# Nanobody binding to a mycobacterial STAS domain

The starting design is a nanobody that lies along a strand and a neighboring helix of its target, a STAS domain-containing protein from Mycobacteriaceae. All structures and binding effects here are computer predictions, not laboratory measurements.

Target sequence: MTITPLHGHSRPHARATHSDRLSVSTRSWGPRSARHICIAVRGEVDTVNAKDFAVAVCEAADGHAVVEVDLQALGFLAVDGIAALHAINAQLLRHDVAWSVTPSRAVSRLLTLCDPEGVIPRADAPAEPSAAEPA

Starting nanobody: EVQLVESGGGLVQTGGSLRLSCTASGSTLNAYFMGWYRQVPGTQYELVAGITRDDVIFYEDSVKGRFTISRDNAKNTLYLQMNSLKPEDTGMYYCAGRFTITSPRSWGQGTQVTVSS

Co-folded model of the target and the binder:
């Protein structure tokens, strides 16, 4: 049993489908020549879904000049999720995309331990999302 | 080479529903990512809803709760159920997928959705 009683789940043997544990939503704005996007990720990133997390973020980011990845609602990020963030970084850098990650407390702790050089760009939490970034 | 064919678009009143279908031929519907994109004339197309190979699901905020993406691998078909349609949902809807890591997305020809007030 995983000791996370505030979340109310404990099924270490059986995992929910990826859609039950991880979801992505976005909001875009800005001029056609320099689109901005905020990609909000909710749920948990584990060993099973870390690759699909990276795929989902990269596919959402395509065609945008500035990408903010909001992980504030991400309750868990496995170490494989750090590798996924590095894969996202490499993809976005190849296409000259400016990007940053807004971590949850859990993600911030993991980045401090696993990305001490700060390769993954971090941002402060955004202001009220509905006020700051309407498409 | 994978060919994608959309269907199900049309004219519908505000509050109505449509179900878009996208059928793959030339390969199975086994993409790393499949998505529905929409374009209003004169704008860049945007990813509206998407699904990864292992069912991580994406929605654009303005459609979340109203649209549902799903996949039927036995029929090689991707669906978009669109409920509570608004005039702002009007546009050309494209199905697209990334079937190999190194190639561009394969795109369908699009299906028009028009929502009248």
């Amino acid at each position: 049993m995983t000791i996370t009683p505030l979340h109310g789940h404990s099924r270490p043997h059986a995992r929910a489908t990826h859609s039950d544990r991880l979801s992505v939503s976005t909001r875009s704005w800005g001029p056609r020549s320099a689109r901005h996007i905020c990609i909000a990720v909710r749920g948990e990133v584990d060993t099973v879904n870390a690759k699909d997390f990276a795929v989902a973020v990269c596919e959402a980011a395509d065609g945008h000049a500035v990408v903010e990845v909001d992980l504030q609602a991400l309750g868990f990020l496995a170490v494989d999720g750090i590798a996924a963030l590095h894969a996202i970084n490499a993809q976005l850098l190849r296409h000259d995309v400016a990007w940053s990650v807004t971590p949850s407390r859990a993600v911030s702790r993991l980045l401090t331990l696993c990305d001490p050089e700060g390769v993954i760009p971090r941002a402060d939490a955004p202001a009220e999302p509905s006020a700051a970034e309407p498409a | 080479e994978v060919q994608l064919v959309e269907s199900g678009g049309g004219l519908v009143q505000t509050g109505g529903s449509l179900r878009l279908s996208c059928t793959a031929s030339g390969s199975t519907l086994n993409a790393y990512f499949m998505g529905w994109y929409r374009q209003v004339p004169g704008t860049q197309y945007e990813l509206v809803a998407g699904i990864t190979r292992d069912d991580v699901i994406f929605y654009e905020d303005s459609v979340k709760g109203r649209f549902t993406i799903s996949r039927d691998n036995a029929k090689n078909t991707l669906y978009l159920q669109m409920n509570s349609l608004k005039p702002e949902d009007t546009g050309m809807y494209y199905c697209a997928g990334r079937f190999t890591i190194t190639s561009p997305r394969s795109w369908g020809q699009g299906t028009q959705v028009t929502v009248s007030s």

Residues are numbered sequentially along each chain, not by an antibody scheme. The binder's CDR2 pairs backbone to backbone with the target strand at Val24 and Thr26. Binder Phe33, Thr52, Arg98 and Arg105 meet the acidic helix region, which runs from target Asp52 to the loop residue Asp62.

Mutant 1. Arg105Tyr in CDR3 is predicted to be very damaging. The arginine forms salt bridges with target Glu59 and Asp62, whereas the mutant has no reliable placement on the target. A neutral ring probably cannot replace a positive charge at this acidic patch.

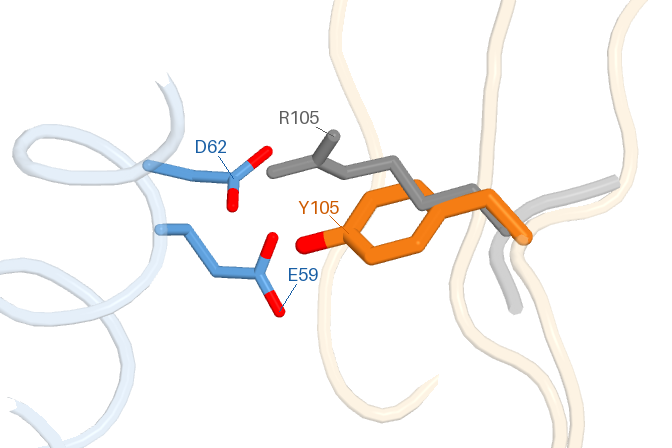
Arg105Tyr, overlaid on the earlier pose, by target Glu59 and Asp62, with the old side chain gray, the new one orange and target residues blue. These views use one predicted model apiece and draw its polar contacts as dashes; a bond that most other predictions lack is treated as absent in the text.

Mutant 2. With Tyr32Asn and Phe33Met in CDR1, predicted affinity falls sharply. Tyr32 only grazes target Val55, while Phe33 rests against Val55 and Glu59. The mutant's position is uncertain. Losing the Phe33 ring is a plausible cause, but the swaps are not tested separately.

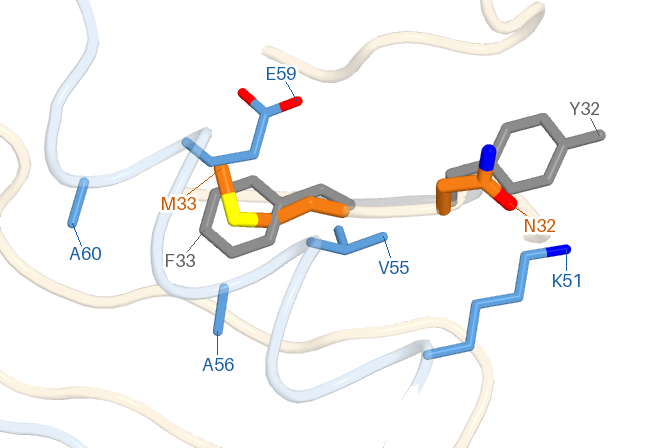
Tyr32Asn and Phe33Met, overlaid on the earlier pose, near target Val55, Ala56 and Glu59.

Mutant 3. Thr52Ser in CDR2 is predicted to bind far more weakly. Serine keeps threonine's hydrogen bond and contact with target Asp52, and binder Phe33 now reaches target Ala56, so the contacts do not explain the drop. Threonine's methyl group may fill space or steady the loop.

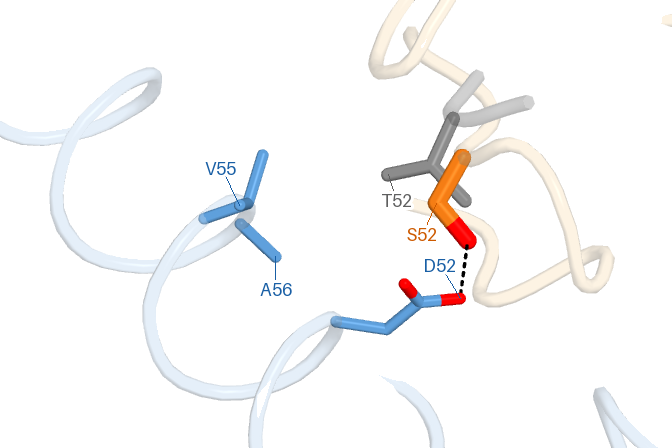
Thr52Ser with target Asp52, Val55 and Ala56.

Mutant 4. Ile57Val with Phe58Tyr, both in CDR2, is predicted to bind much worse. Val57 keeps the backbone bond to target Val24 and adds contact with Ser23. Tyr58 keeps phenylalanine's contacts with target Val24, Thr26 and Ala60 and adds a hydrogen bond to Thr26. These gains leave the result unexplained, though a hydroxyl may be costly in this largely nonpolar site.

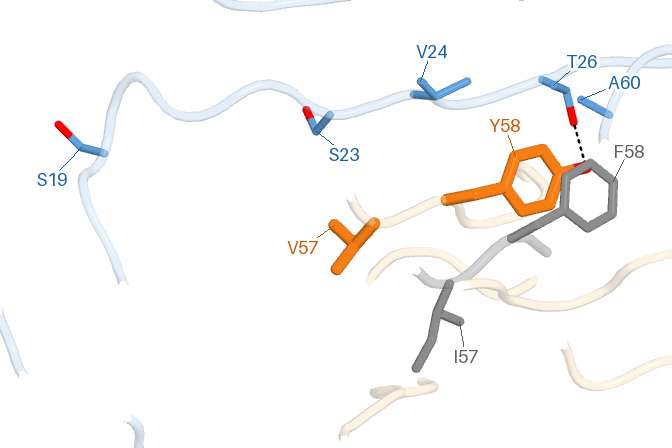
Ile57Val and Phe58Tyr with target Ser23, Val24, Thr26 and Ala60.

Mutant 5. Combining Phe58Ala and Arg98Phe lowers predicted affinity steeply, and no dependable pose emerges. Alanine removes most of the side chain lying between the target's strand and helix, while phenylalanine cannot form Arg98's salt bridge to target Glu59. Either loss could be responsible.

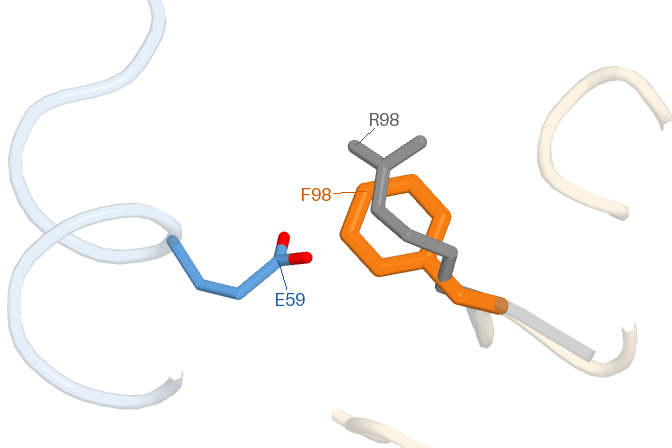
Arg98Phe, overlaid on the earlier pose, beside target Glu59.

Mutant 6. Phe33Trp plus Asp55Tyr is predicted to bind worse. The larger Trp33 retains target Val55 and Glu59 and adds Ala56. In CDR2, Tyr55 loses aspartate's backbone bond to target Ser19 and only brushes that area, and binder Asp61 no longer rests against target Arg27. These losses may outweigh the added contact, but neither swap is isolated.

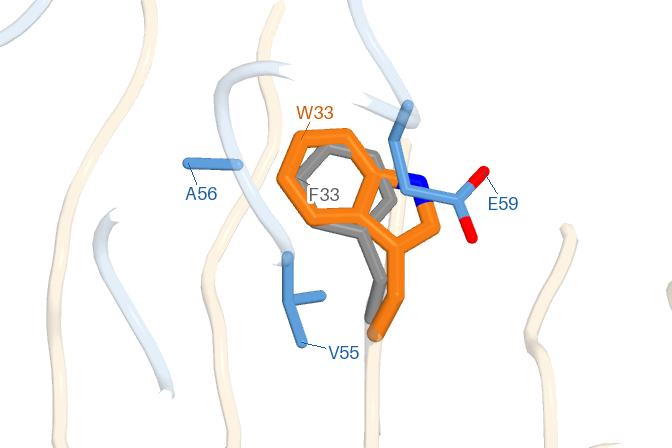
Phe33Trp with target Val55, Ala56 and Glu59.

Mutant 7. The pair Phe33Arg and Tyr59Ile is predicted to be severely damaging. Originally, Phe33 covers target Val55 and Glu59, and Tyr59 bonds through its backbone to target Val24 and Thr26. The mutant cannot be placed with confidence. Arginine might complement Glu59 but is probably a poor partner for nonpolar Val55.

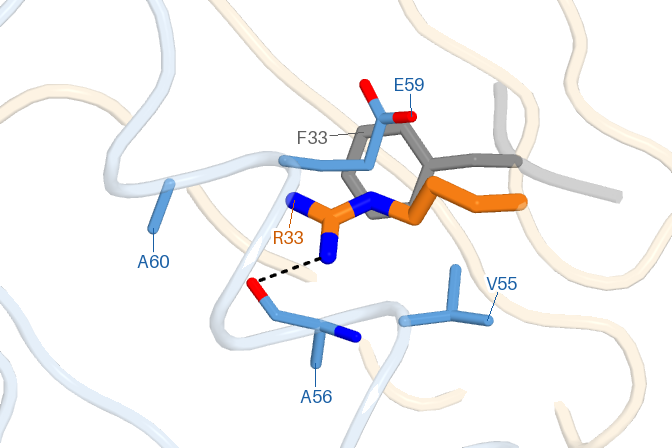
Phe33Arg near target Val55, Ala56, Glu59 and Ala60.

Mutant 8. Predicted affinity falls a long way with Val56Ile and Phe58Tyr. Binder Val56 sits against target Leu22 and Asp52, and Phe58 against Val24, Thr26 and Ala60; the mutant finds no convincing pose. Both swaps add bulk and may crowd the interface. Tyr58 is shared with mutant 4, which makes it a suspect, though it never appears alone.

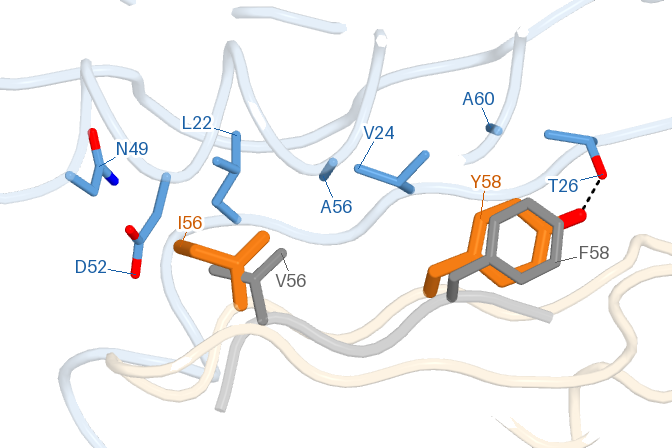
Val56Ile and Phe58Tyr with target Leu22, Val24, Thr26, Asp52 and Ala60.

Mutant 9. Phe58Pro is predicted to bind far worse. Phenylalanine's fit against target Val24, Thr26 and Ala60 gives way to an uncertain arrangement. Proline offers less nonpolar surface and probably distorts the binder strand, whose flanking residues both bond to the target backbone.

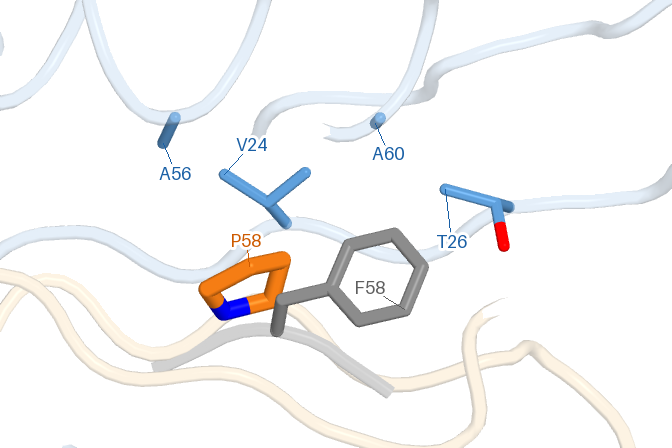
Phe58Pro with target Val24, Thr26, Ala56 and Ala60.

Mutant 10. Ile57Leu with Thr100Val is predicted to bind more tightly, and this mutant replaces the starting design as the current lead. Leu57 makes the same backbone bond to target Val24 as isoleucine, and CDR3 position 100 has no consistent target contact before or after. The contacts do not explain the gain, and neither swap can claim it alone.

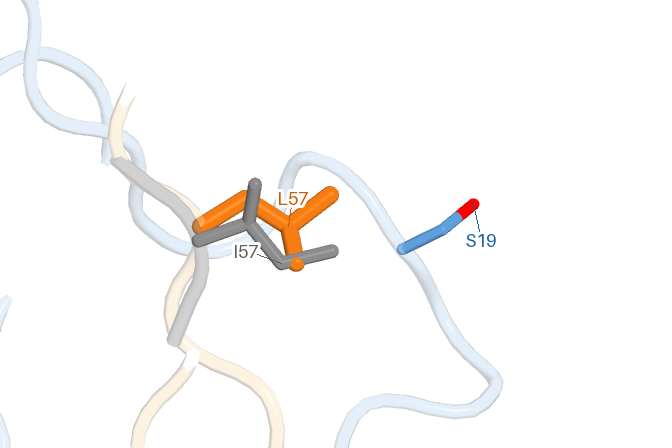
Ile57Leu near target Ser19.

Mutant 11. Adding Phe33Arg and Tyr59Leu to the current lead makes predicted affinity fall steeply. With no trustworthy pose, neither Phe33's contact with the target helix nor Tyr59's strand pairing can be confirmed for the new residues. As in mutant 7, both aromatic rings go at once, so either could matter; that of Tyr59 may support the binder's own structure.

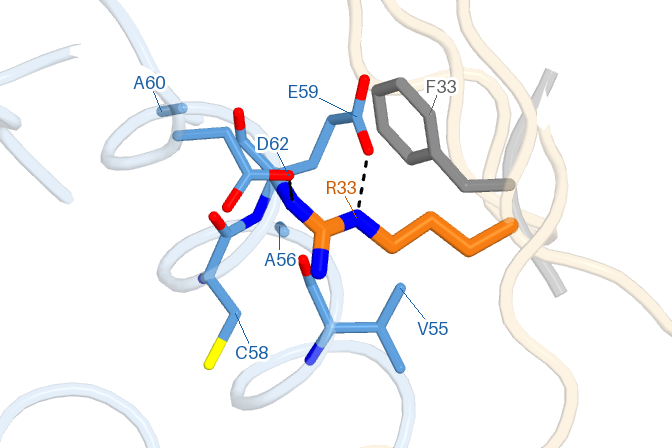
Phe33Arg near target Val55, Ala56, Glu59 and Asp62.

Mutant 12. Arg98Ser in CDR3 is predicted to be highly damaging. Arginine lies against target Glu59 and forms a salt bridge with it, while serine manages only a hydrogen bond. This suggests that the glutamate needs a long, positive partner rather than just a polar one.

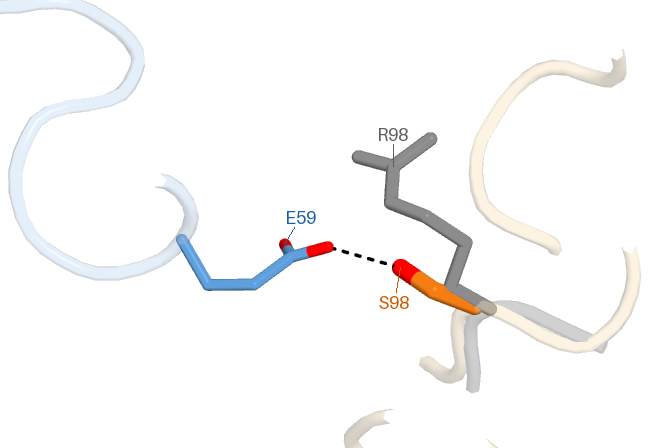
Arg98Ser with target Glu59.

Mutant 13. The CDR2 swap Arg53Tyr is predicted to bind more weakly. Both residues make only glancing contact with target Asp52, so the contacts give no clear reason. Arginine may help through longer-range attraction to the acidic surface.

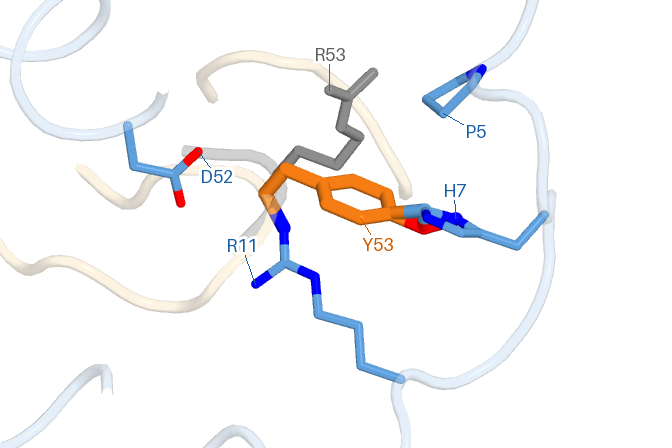
Arg53Tyr with target Pro5, His7, Arg11 and Asp52.

Mutant 14. Phe58Ile is predicted to be advantageous and joins Leu57 and Val100 in the current lead. Isoleucine keeps target Val24, gives up Thr26 and Ala60, and picks up Ala56. Binder Arg105 also gains a hydrogen bond to the backbone of target Glu59. A compact, branched, nonpolar side chain seems to fit between strand and helix better than a ring.

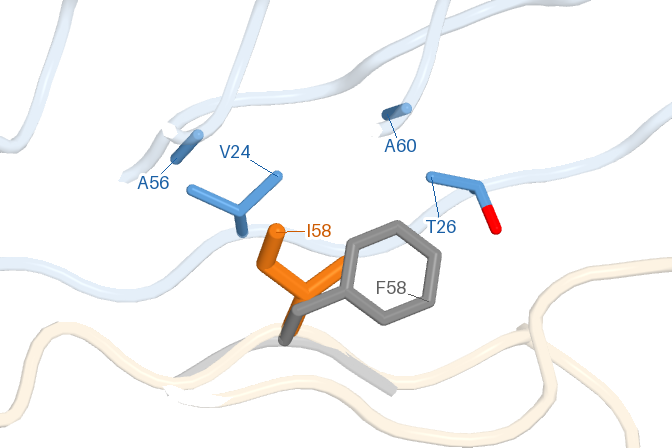
Phe58Ile with target Val24, Thr26, Ala56 and Ala60.

Mutant 15. Asp54Gly with Arg98Lys is predicted to be tolerated, with little change, and the current lead stays. Gly54 preserves the backbone hydrogen bond to target Asp52 while removing a nearby like charge. Lys98 keeps the salt bridge to target Glu59 but loses arginine's close packing. The swaps may each be neutral, or they may offset one another.

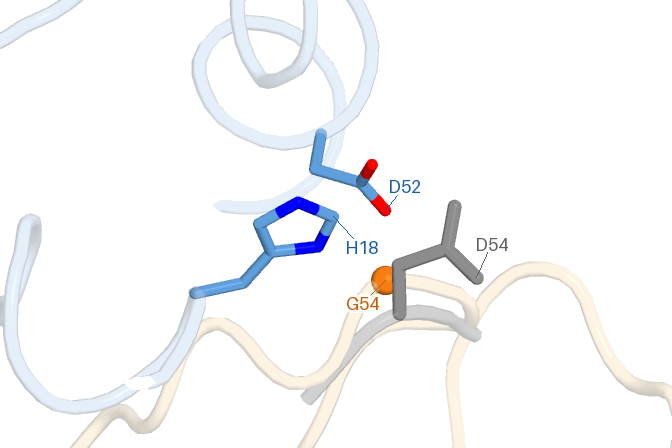
Asp54Gly with target His18 and Asp52.

The best design overall is mutant 14, carrying Ile57Leu, Phe58Ile and Thr100Val. It has a confidently modelled interface and is predicted to bind far more tightly than the starting design.

Final nanobody: EVQLVESGGGLVQTGGSLRLSCTASGSTLNAYFMGWYRQVPGTQYELVAGITRDDVLIYEDSVKGRFTISRDNAKNTLYLQMNSLKPEDTGMYYCAGRFVITSPRSWGQGTQVTVSS

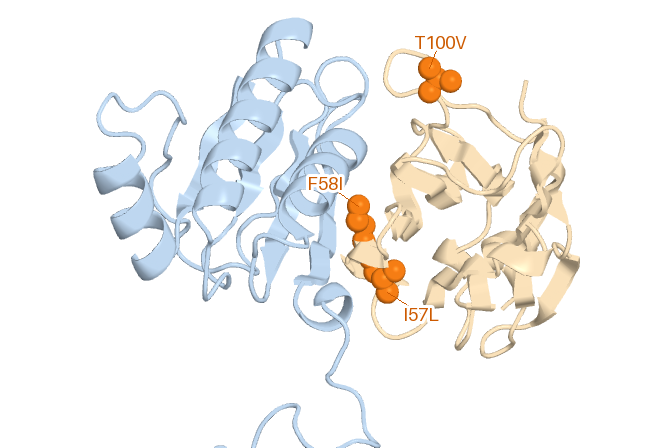
The final complex, with the target pale blue, the binder pale orange and side chains that differ from the start as orange spheres.

Against this target, the predictions favor a CDR2 strand whose positions 57 and 59 pair with the backbone at target Val24 and Thr26, with binder Asp61 continuing the pairing. Position 58 does best with nonpolar isoleucine against target Val24 and Ala56. Leu57 and Val100 are supported only as a pair.

Along the helix, the predictions favor threonine at binder position 52 against target Asp52, and positive side chains at 98 and 105 facing target Glu59 and Asp62. Lysine appears workable at 98, at least alongside Gly54, and arginine is preferred to tyrosine at 53. Phe33, Val56 and Tyr59 are best kept, although they are only ever changed together with other residues.

The predictions argue against neutral residues at binder positions 98 and 105, serine at 52, proline at 58 and, less certainly, tyrosine or alanine at 58. Extra contacts alone are a poor guide, since several mutants gain them and are still predicted to bind worse.